Editing a nanobody against an Actinomycetes oxidoreductase

The target, an Actinomycetes oxidoreductase or possibly one domain of it: MGLFDALRRRKGKGAPKRGKPGTLRGVSPADLDHLDRWAATHRGVEAYVEPRTTVTDTTVVLVAHDGEWTRRRIGSLETAQKFGRKRSIPVYEVAKTGYPKRMRQYTERQRLLRKKAQRERDTKPD

The starting nanobody: QLQLVESGGGLVQPGGSLRLSCEASGFTSDSSDNAWYRQAPGKQRELVAFIYYLDKTEYADSVKGRFTISRDNAKNTVYLQMNSLRPEDTAIYYCAKIVLDARYGAIVYWGKGTPVTVSS

Predicted complex (target, then binder):
Amino acid sequence: MGLFDALRRRKGKGAPKRGKPGTLRGVSPADLDHLDRWAATHRGVEAYVEPRTTVTDTTVVLVAHDGEWTRRRIGSLETAQKFGRKRSIPVYEVAKTGYPKRMRQYTERQRLLRKKAQRERDTKPD
Amino acid sequence: QLQLVESGGGLVQPGGSLRLSCEASGFTSDSSDNAWYRQAPGKQRELVAFIYYLDKTEYADSVKGRFTISRDNAKNTVYLQMNSLRPEDTAIYYCAKIVLDARYGAIVYWGKGTPVTVSS
């Protein structure tokens, strides 16, 4: 479930709802289920909470030891803290700590690997 | 002085293309999200495209496959490439920058808007 779905709901009109009737506002069962499975399948996970704004809902970024990450809505800081306590995952507020270096490093490595793969397809070996 | 300035709007025929630019000045951090919004007459402002810090992108269903958001950090500029334009894309387009703030969590900065008209 992406940020756009959250933003459309907060703006009130138009887009079909993605969540089931009766789900918590700003958080769907699918979002929580994804976070749960992701945390269970990755090592060294830490949680970084992104604040609510006039244009975004509260989201959490889970970051694994190698910098791989996933982002989903979480509803509130309190819910993120409960999520972390249940799973022994430390929870940080990104506005206070920033994002961890390994997240940027992982993202840059993935970008470079994609660029190398693209060049190899586009250029003929001579 | 913190400022966002949009450019590239104008009048275009249906099926045409435009590239909007949003140049940011005075900001000291590059760990921000960026977005494009639009507002047609008599309607609420709606999200068009979003680019997360570290370049993950998302789009409104109505523009998927036609619009592309991108960012050039060296130029402090965010772009919206709009292809296959339709009359219903007519709106004032605003860029937004979401900047983290230790006191307030985050602050949203808005540009003044650039008008786009798609008509025969």
């Amino acid at each position: 479930m992406g940020l756009f779905d959250a933003l459309r709901r907060r703006k009130g009109k138009g887009a079909p709802k993605r969540g089931k009737p009766g789900t918590l506002r700003g958080v769907s069962p699918a979002d929580l289920d994804h976070l749960d499975r992701w945390a269970a399948t990755h090592r060294g996970v830490e949680a970084y909470v992104e604040p609510r704004t006039t244009v975004t809902d509260t989201t959490v970024v889970l970051v694994a030891h190698d910098g791989e990450w996933t982002r989903r809505r979480i509803g509130s800081l309190e819910t993120a803290q409960k999520f972390g306590r249940k799973r022994s995952i430390p929870v940080y507020e990104v506005a206070k700590t920033g994002y961890p270096k390994r997240m940027r490093q992982y993202t840059e490595r993935q970008r470079l690997l994609r660029k190398k793969a693209q060049r190899e397809r586009d250029t003929k070996p001579d | 002085q913190l400022q966002l300035v949009e450019s590239g709007g104008g009048l275009v025929q249906p099926g045409g293309s435009l590239r909007l630019s949003c140049e940011a000045s005075g900001f000291t951090s590059d760990s921000s999200d960026n977005a494009w919004y639009r507002q047609a007459p008599g309607k609420q402002r709606e999200l068009v495209a979003f680019i997360y810090y570290l370049d993950k992108t998302e789009y409104a269903d109505s523009v998927k496959g036609r619009f592309t958001i991108s960012r050039d950090n060296a130029k402090n500029t965010v772009y919206l490439q709009m292809n296959s334009l339709r009359p219903e894309d007519t709106a004032i387009y605003y860029c937004a920058k979401i900047v983290l703030d230790a006191r307030y969590g985050a602050i949203v900065y808005w540009g003044k808007g650039t008008p786009v008209t798609v008509s025969s």

The target site includes a loop carrying P51, T53, T54, V55 and T56, strand residues E50, W69, R71 and R73, and a largely helical stretch with V94, A95, Y99, M103, R104 and T107. Numbering is sequential along each chain, not by an antibody scheme. All structures and binding effects here are computed, and none has been tested experimentally. Each mutant is made from the incumbent, the best nanobody so far.

1. What happens with L to R at position 54 in CDR2 and L to Y at position 100 in CDR3? Prediction: The pair is strongly disfavored by the calculation. Binder L54 rests against target M103, R104 and T107, and binder L100 against target P51, V94 and A95. The mutant cannot be placed reliably, perhaps because these patches suit less polar side chains.

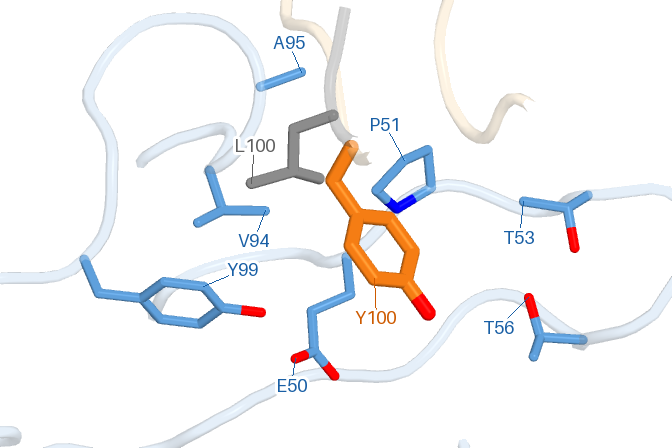
L to Y at position 100, overlaid near target P51, V94 and A95, with the old side chain gray, the new orange and target residues blue. Each close-up shows one of several predicted models, with close polar atoms joined by dashes; only those that persist from model to model count as bonds in the text.

2. How does Y to V at position 52 in CDR2 fare? Prediction: It is harmful. The tyrosine lies against target R71, which a short valine may struggle to reach. No dependable binding geometry emerges.

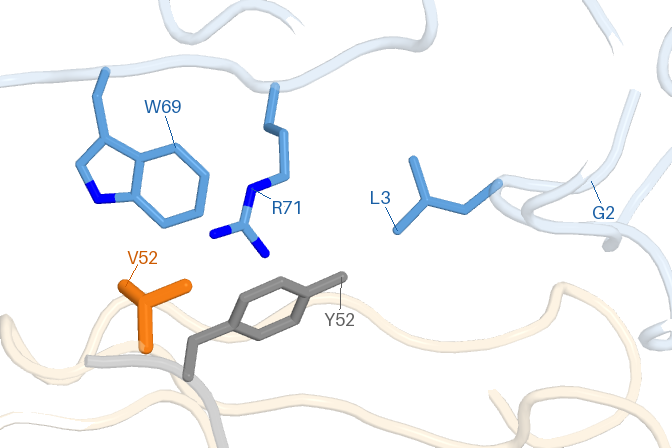
Y to V at position 52, with target W69 and R71.

3. What about Y to M at position 52, with G to V at position 105 in CDR3? Prediction: Much weaker binding is expected. The ring against target R71 goes, and a glycine grazing target P51 and A95 gains bulk. The mutant's placement is uncertain, and either edit could be responsible.

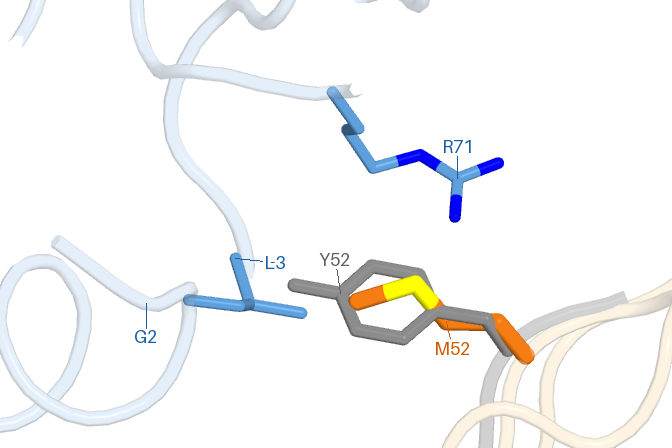
Y to M at position 52, overlaid near target R71.

4. What follows from D to Y at position 33 in CDR1 and K to D at position 56 in CDR2? Prediction: The mutant is expected to bind much more tightly and becomes the incumbent. Binder D33 has no steady partner, whereas the tyrosine meets target E50. The lysine sits near target R72, a like charge; the aspartate keeps its contact with target W69 and forms a salt bridge with target R71. The nanobody shifts, drawing its V108 and W110 off target V55. Both edits may contribute.

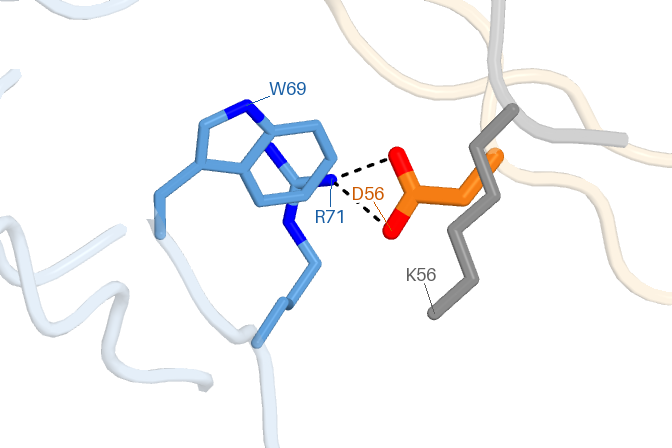
K to D at position 56, with target W69 and R71.

5. What do Y to K at position 52 and A to K at position 106 in CDR3 do? Prediction: They are highly deleterious. Lysines replace the ring against target R71 and the alanine against target T53, leaving no trustworthy arrangement. Repulsion from that arginine is one plausible cause.

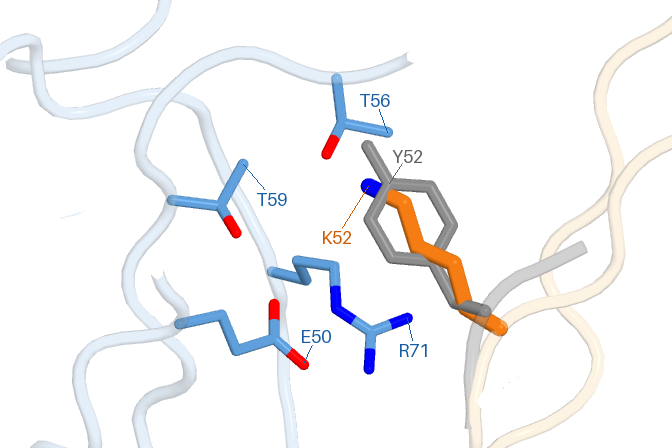
Y to K at position 52, with target E50, T56 and R71.

6. How about L to Y at position 54 alone? Prediction: The edit is neutral, and the incumbent stays. Leucine touches target W69, M103 and R104. Tyrosine keeps the first two and hydrogen-bonds to target E50 and R71, but binder Y53 loses its backbone hydrogen bond to target R71. Gains and losses may cancel.

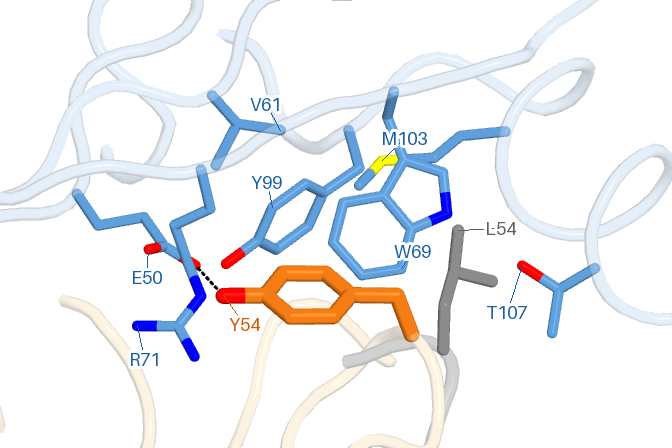
L to Y at position 54, overlaid near target E50, W69, R71 and M103.

7. What comes of Y to L at position 33 with F to S at position 50 in CDR2? Prediction: The calculation strongly disfavors them. Binder Y33 contacts target E50, and binder F50 covers target V55 and T56. Removing both rings probably sacrifices packing, though the mutant's contacts are unresolved.

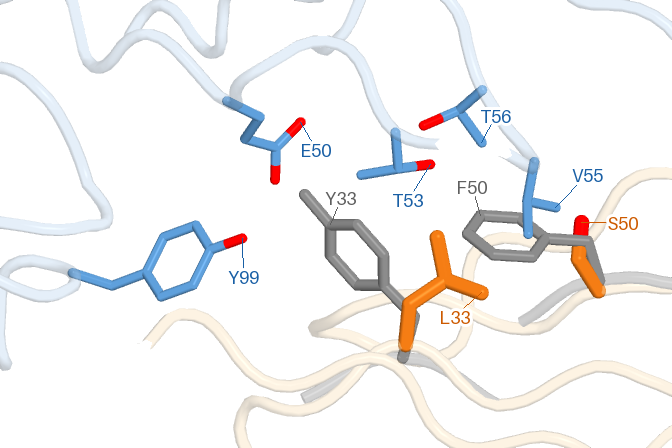
Y to L at position 33 and F to S at position 50, overlaid near target E50, V55 and T56.

8. And Y to G at position 52, with A to I at position 102 in CDR3? Prediction: This is very harmful. Glycine offers target R71 no side chain, while isoleucine might crowd target A95 and K96, which the alanine only brushes. No reliable complex is available to check either idea.

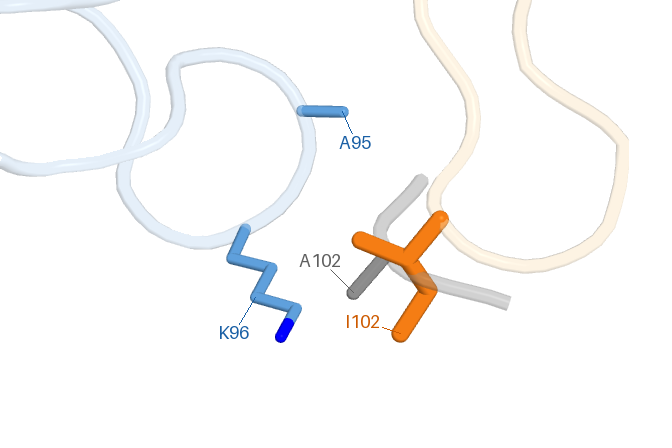
A to I at position 102, with target A95 and K96.

9. Within CDR3, what about L to F at position 100 and V to D at position 108? Prediction: The pair is highly beneficial and is carried forward. Phenylalanine keeps leucine's contacts with target P51 and V94 and also reaches target A95 and Y99. Aspartate hydrogen-bonds to target T54, which valine merely skims. Broader packing and a polar partner could both help.

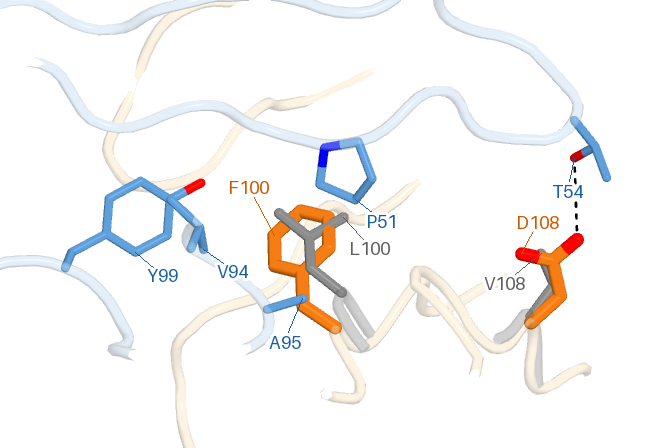
L to F at position 100 and V to D at position 108, overlaid near target P51, T54, V94 and Y99.

10. How do Y to M at position 53 in CDR2 and A to P at position 102 fare? Prediction: Modeled binding is much weaker. Methionine keeps tyrosine's contact with target Y99, but loses target M103 and the backbone hydrogen bond to target R71. Binder A102's backbone bond with target A95 also goes, possibly because proline lacks an amide hydrogen.

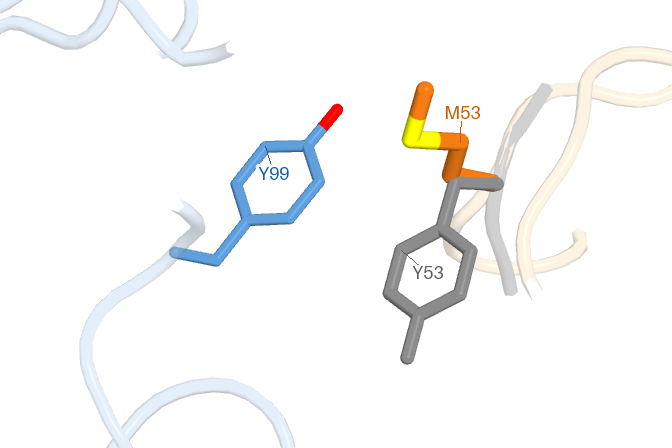
Y to M at position 53, overlaid near target Y99.

11. What does N to M at position 34 in CDR1 do? Prediction: It is helpful and joins the incumbent. Neither residue steadily touches the target, so the effect is presumably indirect. Binder Y33 now meets target V55, binder Y53 hydrogen-bonds to target R104, and binder E58 forms a salt bridge with target R73, although binder A106 leaves target T53.

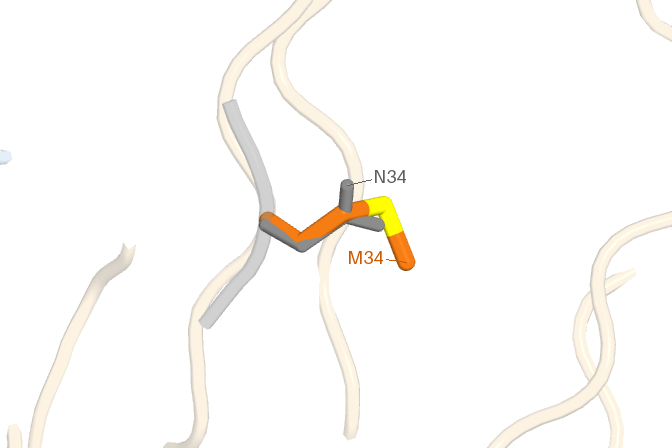
N to M at position 34, with no target residue near enough to draw.

12. What of Y to V at position 52 with E to T at position 58 in CDR2? Prediction: The combination is strongly disfavored. Tyrosine lies against target T56 and R71, whereas valine scarcely reaches the arginine. Uncharged threonine gives up the salt bridge to target R73. Both losses probably matter.

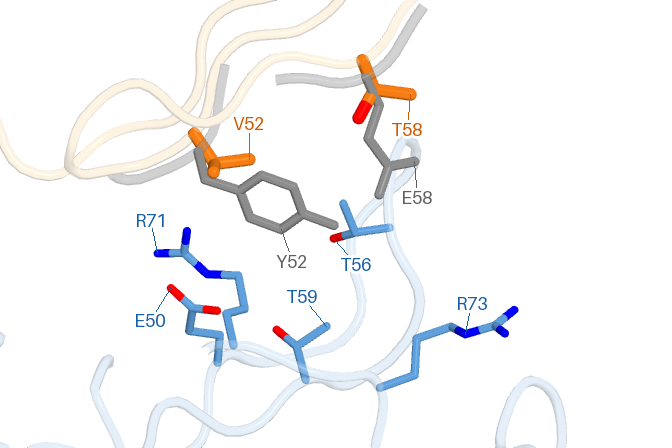
Y to V at position 52 and E to T at position 58, with target T56, R71 and R73.

13. What happens with Y to F at position 53 and D to E at position 108? Prediction: They are very harmful. Without its hydroxyl, the ring still touches target R104 but loses that hydrogen bond. Glutamate still bonds to target T54, while binder Y33 and I98 leave target V55. Even conservative edits can apparently unsettle neighboring packing.

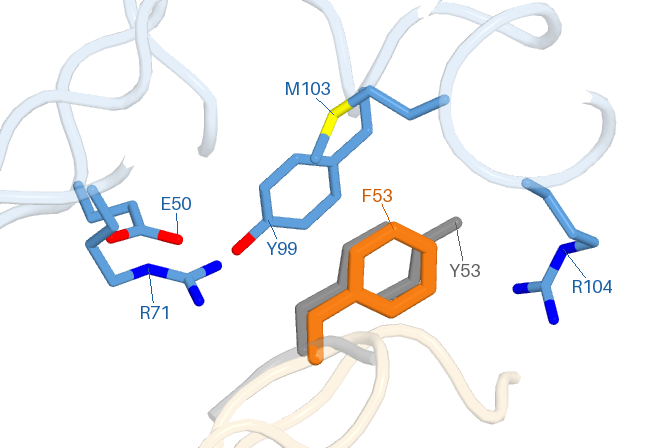
Y to F at position 53, with target R71, Y99, M103 and R104.

14. Within CDR2, how about F to R at position 50 and D to K at position 55? Prediction: The mutant is expected to bind far more weakly. The ring on target V55 and T56 becomes charged, and an aspartate grazing target W69 and T107 reverses charge. Placement is unreliable; added positive charge may suit this arginine-rich site poorly.

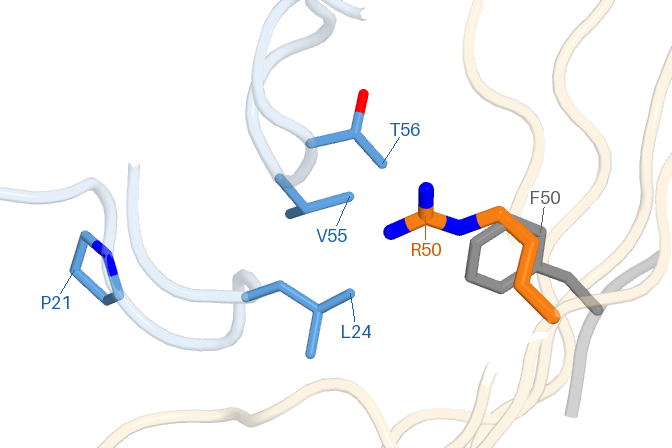
F to R at position 50, with target V55 and T56.

15. What follows from D to Q at position 30 in CDR1 and Y to R at position 53? Prediction: The effect is highly deleterious. Glutamine loses aspartate's salt bridge to target R104. Arginine retains target Y99 but not tyrosine's other partners, target R71, M103 and R104, and the nanobody shifts, perhaps through charge repulsion.

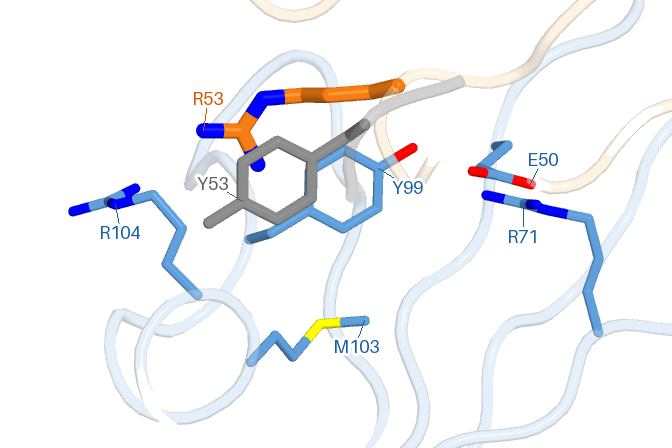
Y to R at position 53, with target R71, Y99 and R104.

16. What about D to R at position 55 alone? Prediction: The calculation strongly disfavors it. Aspartate only brushes target W69 and T107, and arginine only the latter, so direct contacts explain little. Elsewhere, binder Y37 leaves target V55 and binder Y53 loses its backbone bond to target R71. Longer-range repulsion may be involved.

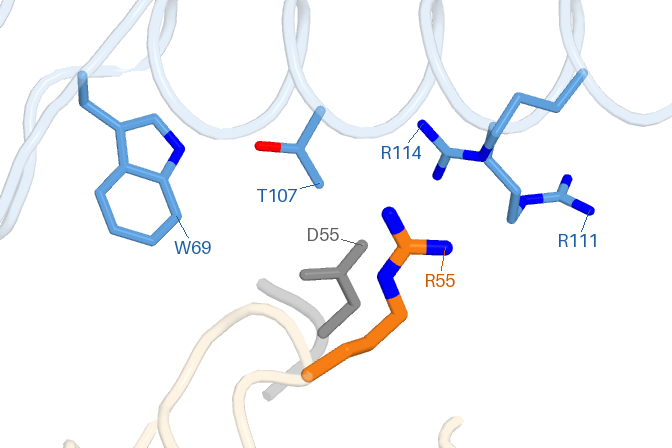
D to R at position 55, with target W69, T107, R111 and R114.

17. How do Y to R at position 33 and F to Y at position 100 fare? Prediction: Weaker binding is expected. Arginine trades tyrosine's contacts with target E50, T53 and V55 for target T56 and a hydrogen bond to the backbone of target P51. Binder Y100 keeps phenylalanine's packing and adds a hydrogen bond to target Y99. The nanobody shifts, and the new bonds apparently fail to compensate.

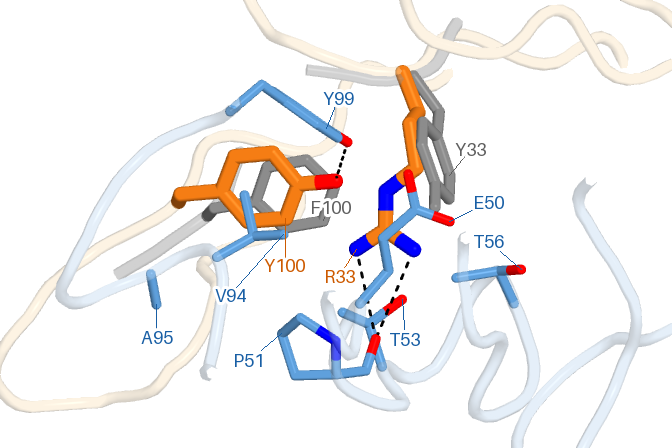
Y to R at position 33 and F to Y at position 100, overlaid near target E50, P51 and Y99.

The best design is mutant 11, strongly favored over the start by the calculation. It carries Y33, M34, D56, F100 and D108, and its interface is modeled with confidence.

Its sequence: QLQLVESGGGLVQPGGSLRLSCEASGFTSDSSYMAWYRQAPGKQRELVAFIYYLDDTEYADSVKGRFTISRDNAKNTVYLQMNSLRPEDTAIYYCAKIVFDARYGAIDYWGKGTPVTVSS

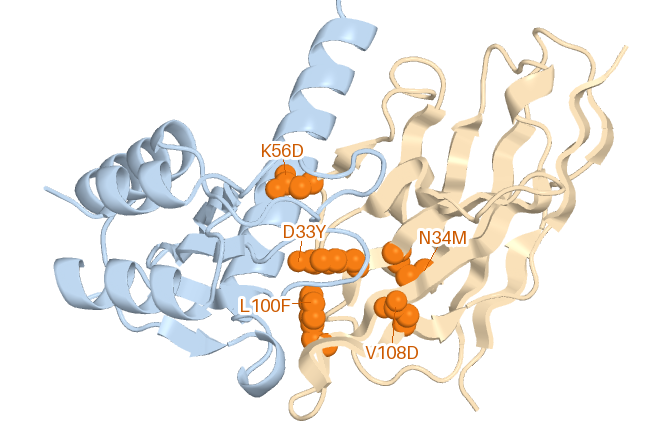
The final complex, with the target pale blue, the binder pale orange and side chains that differ from the start as orange spheres.

What does this target want from a binder? The predictions favor aromatic packing: binder Y33 and F50 around target V55, binder Y52 on target R71, binder Y53 against target Y99, M103 and R104, and binder F100 on target P51, V94, A95 and Y99. They also favor acidic partners, with binder D30, D56 and E58 facing target R104, R71 and R73 respectively, and binder D108 bonding to target T54. Binder position 54 accepts leucine or tyrosine, and methionine at 34 seems to help indirectly.

The predictions argue against removing the CDR2 rings or adding positive charge to that loop, even at the peripheral position 55. Most edits come in pairs, so the clearest single-position evidence is at binder positions 34, 52, 54 and 55.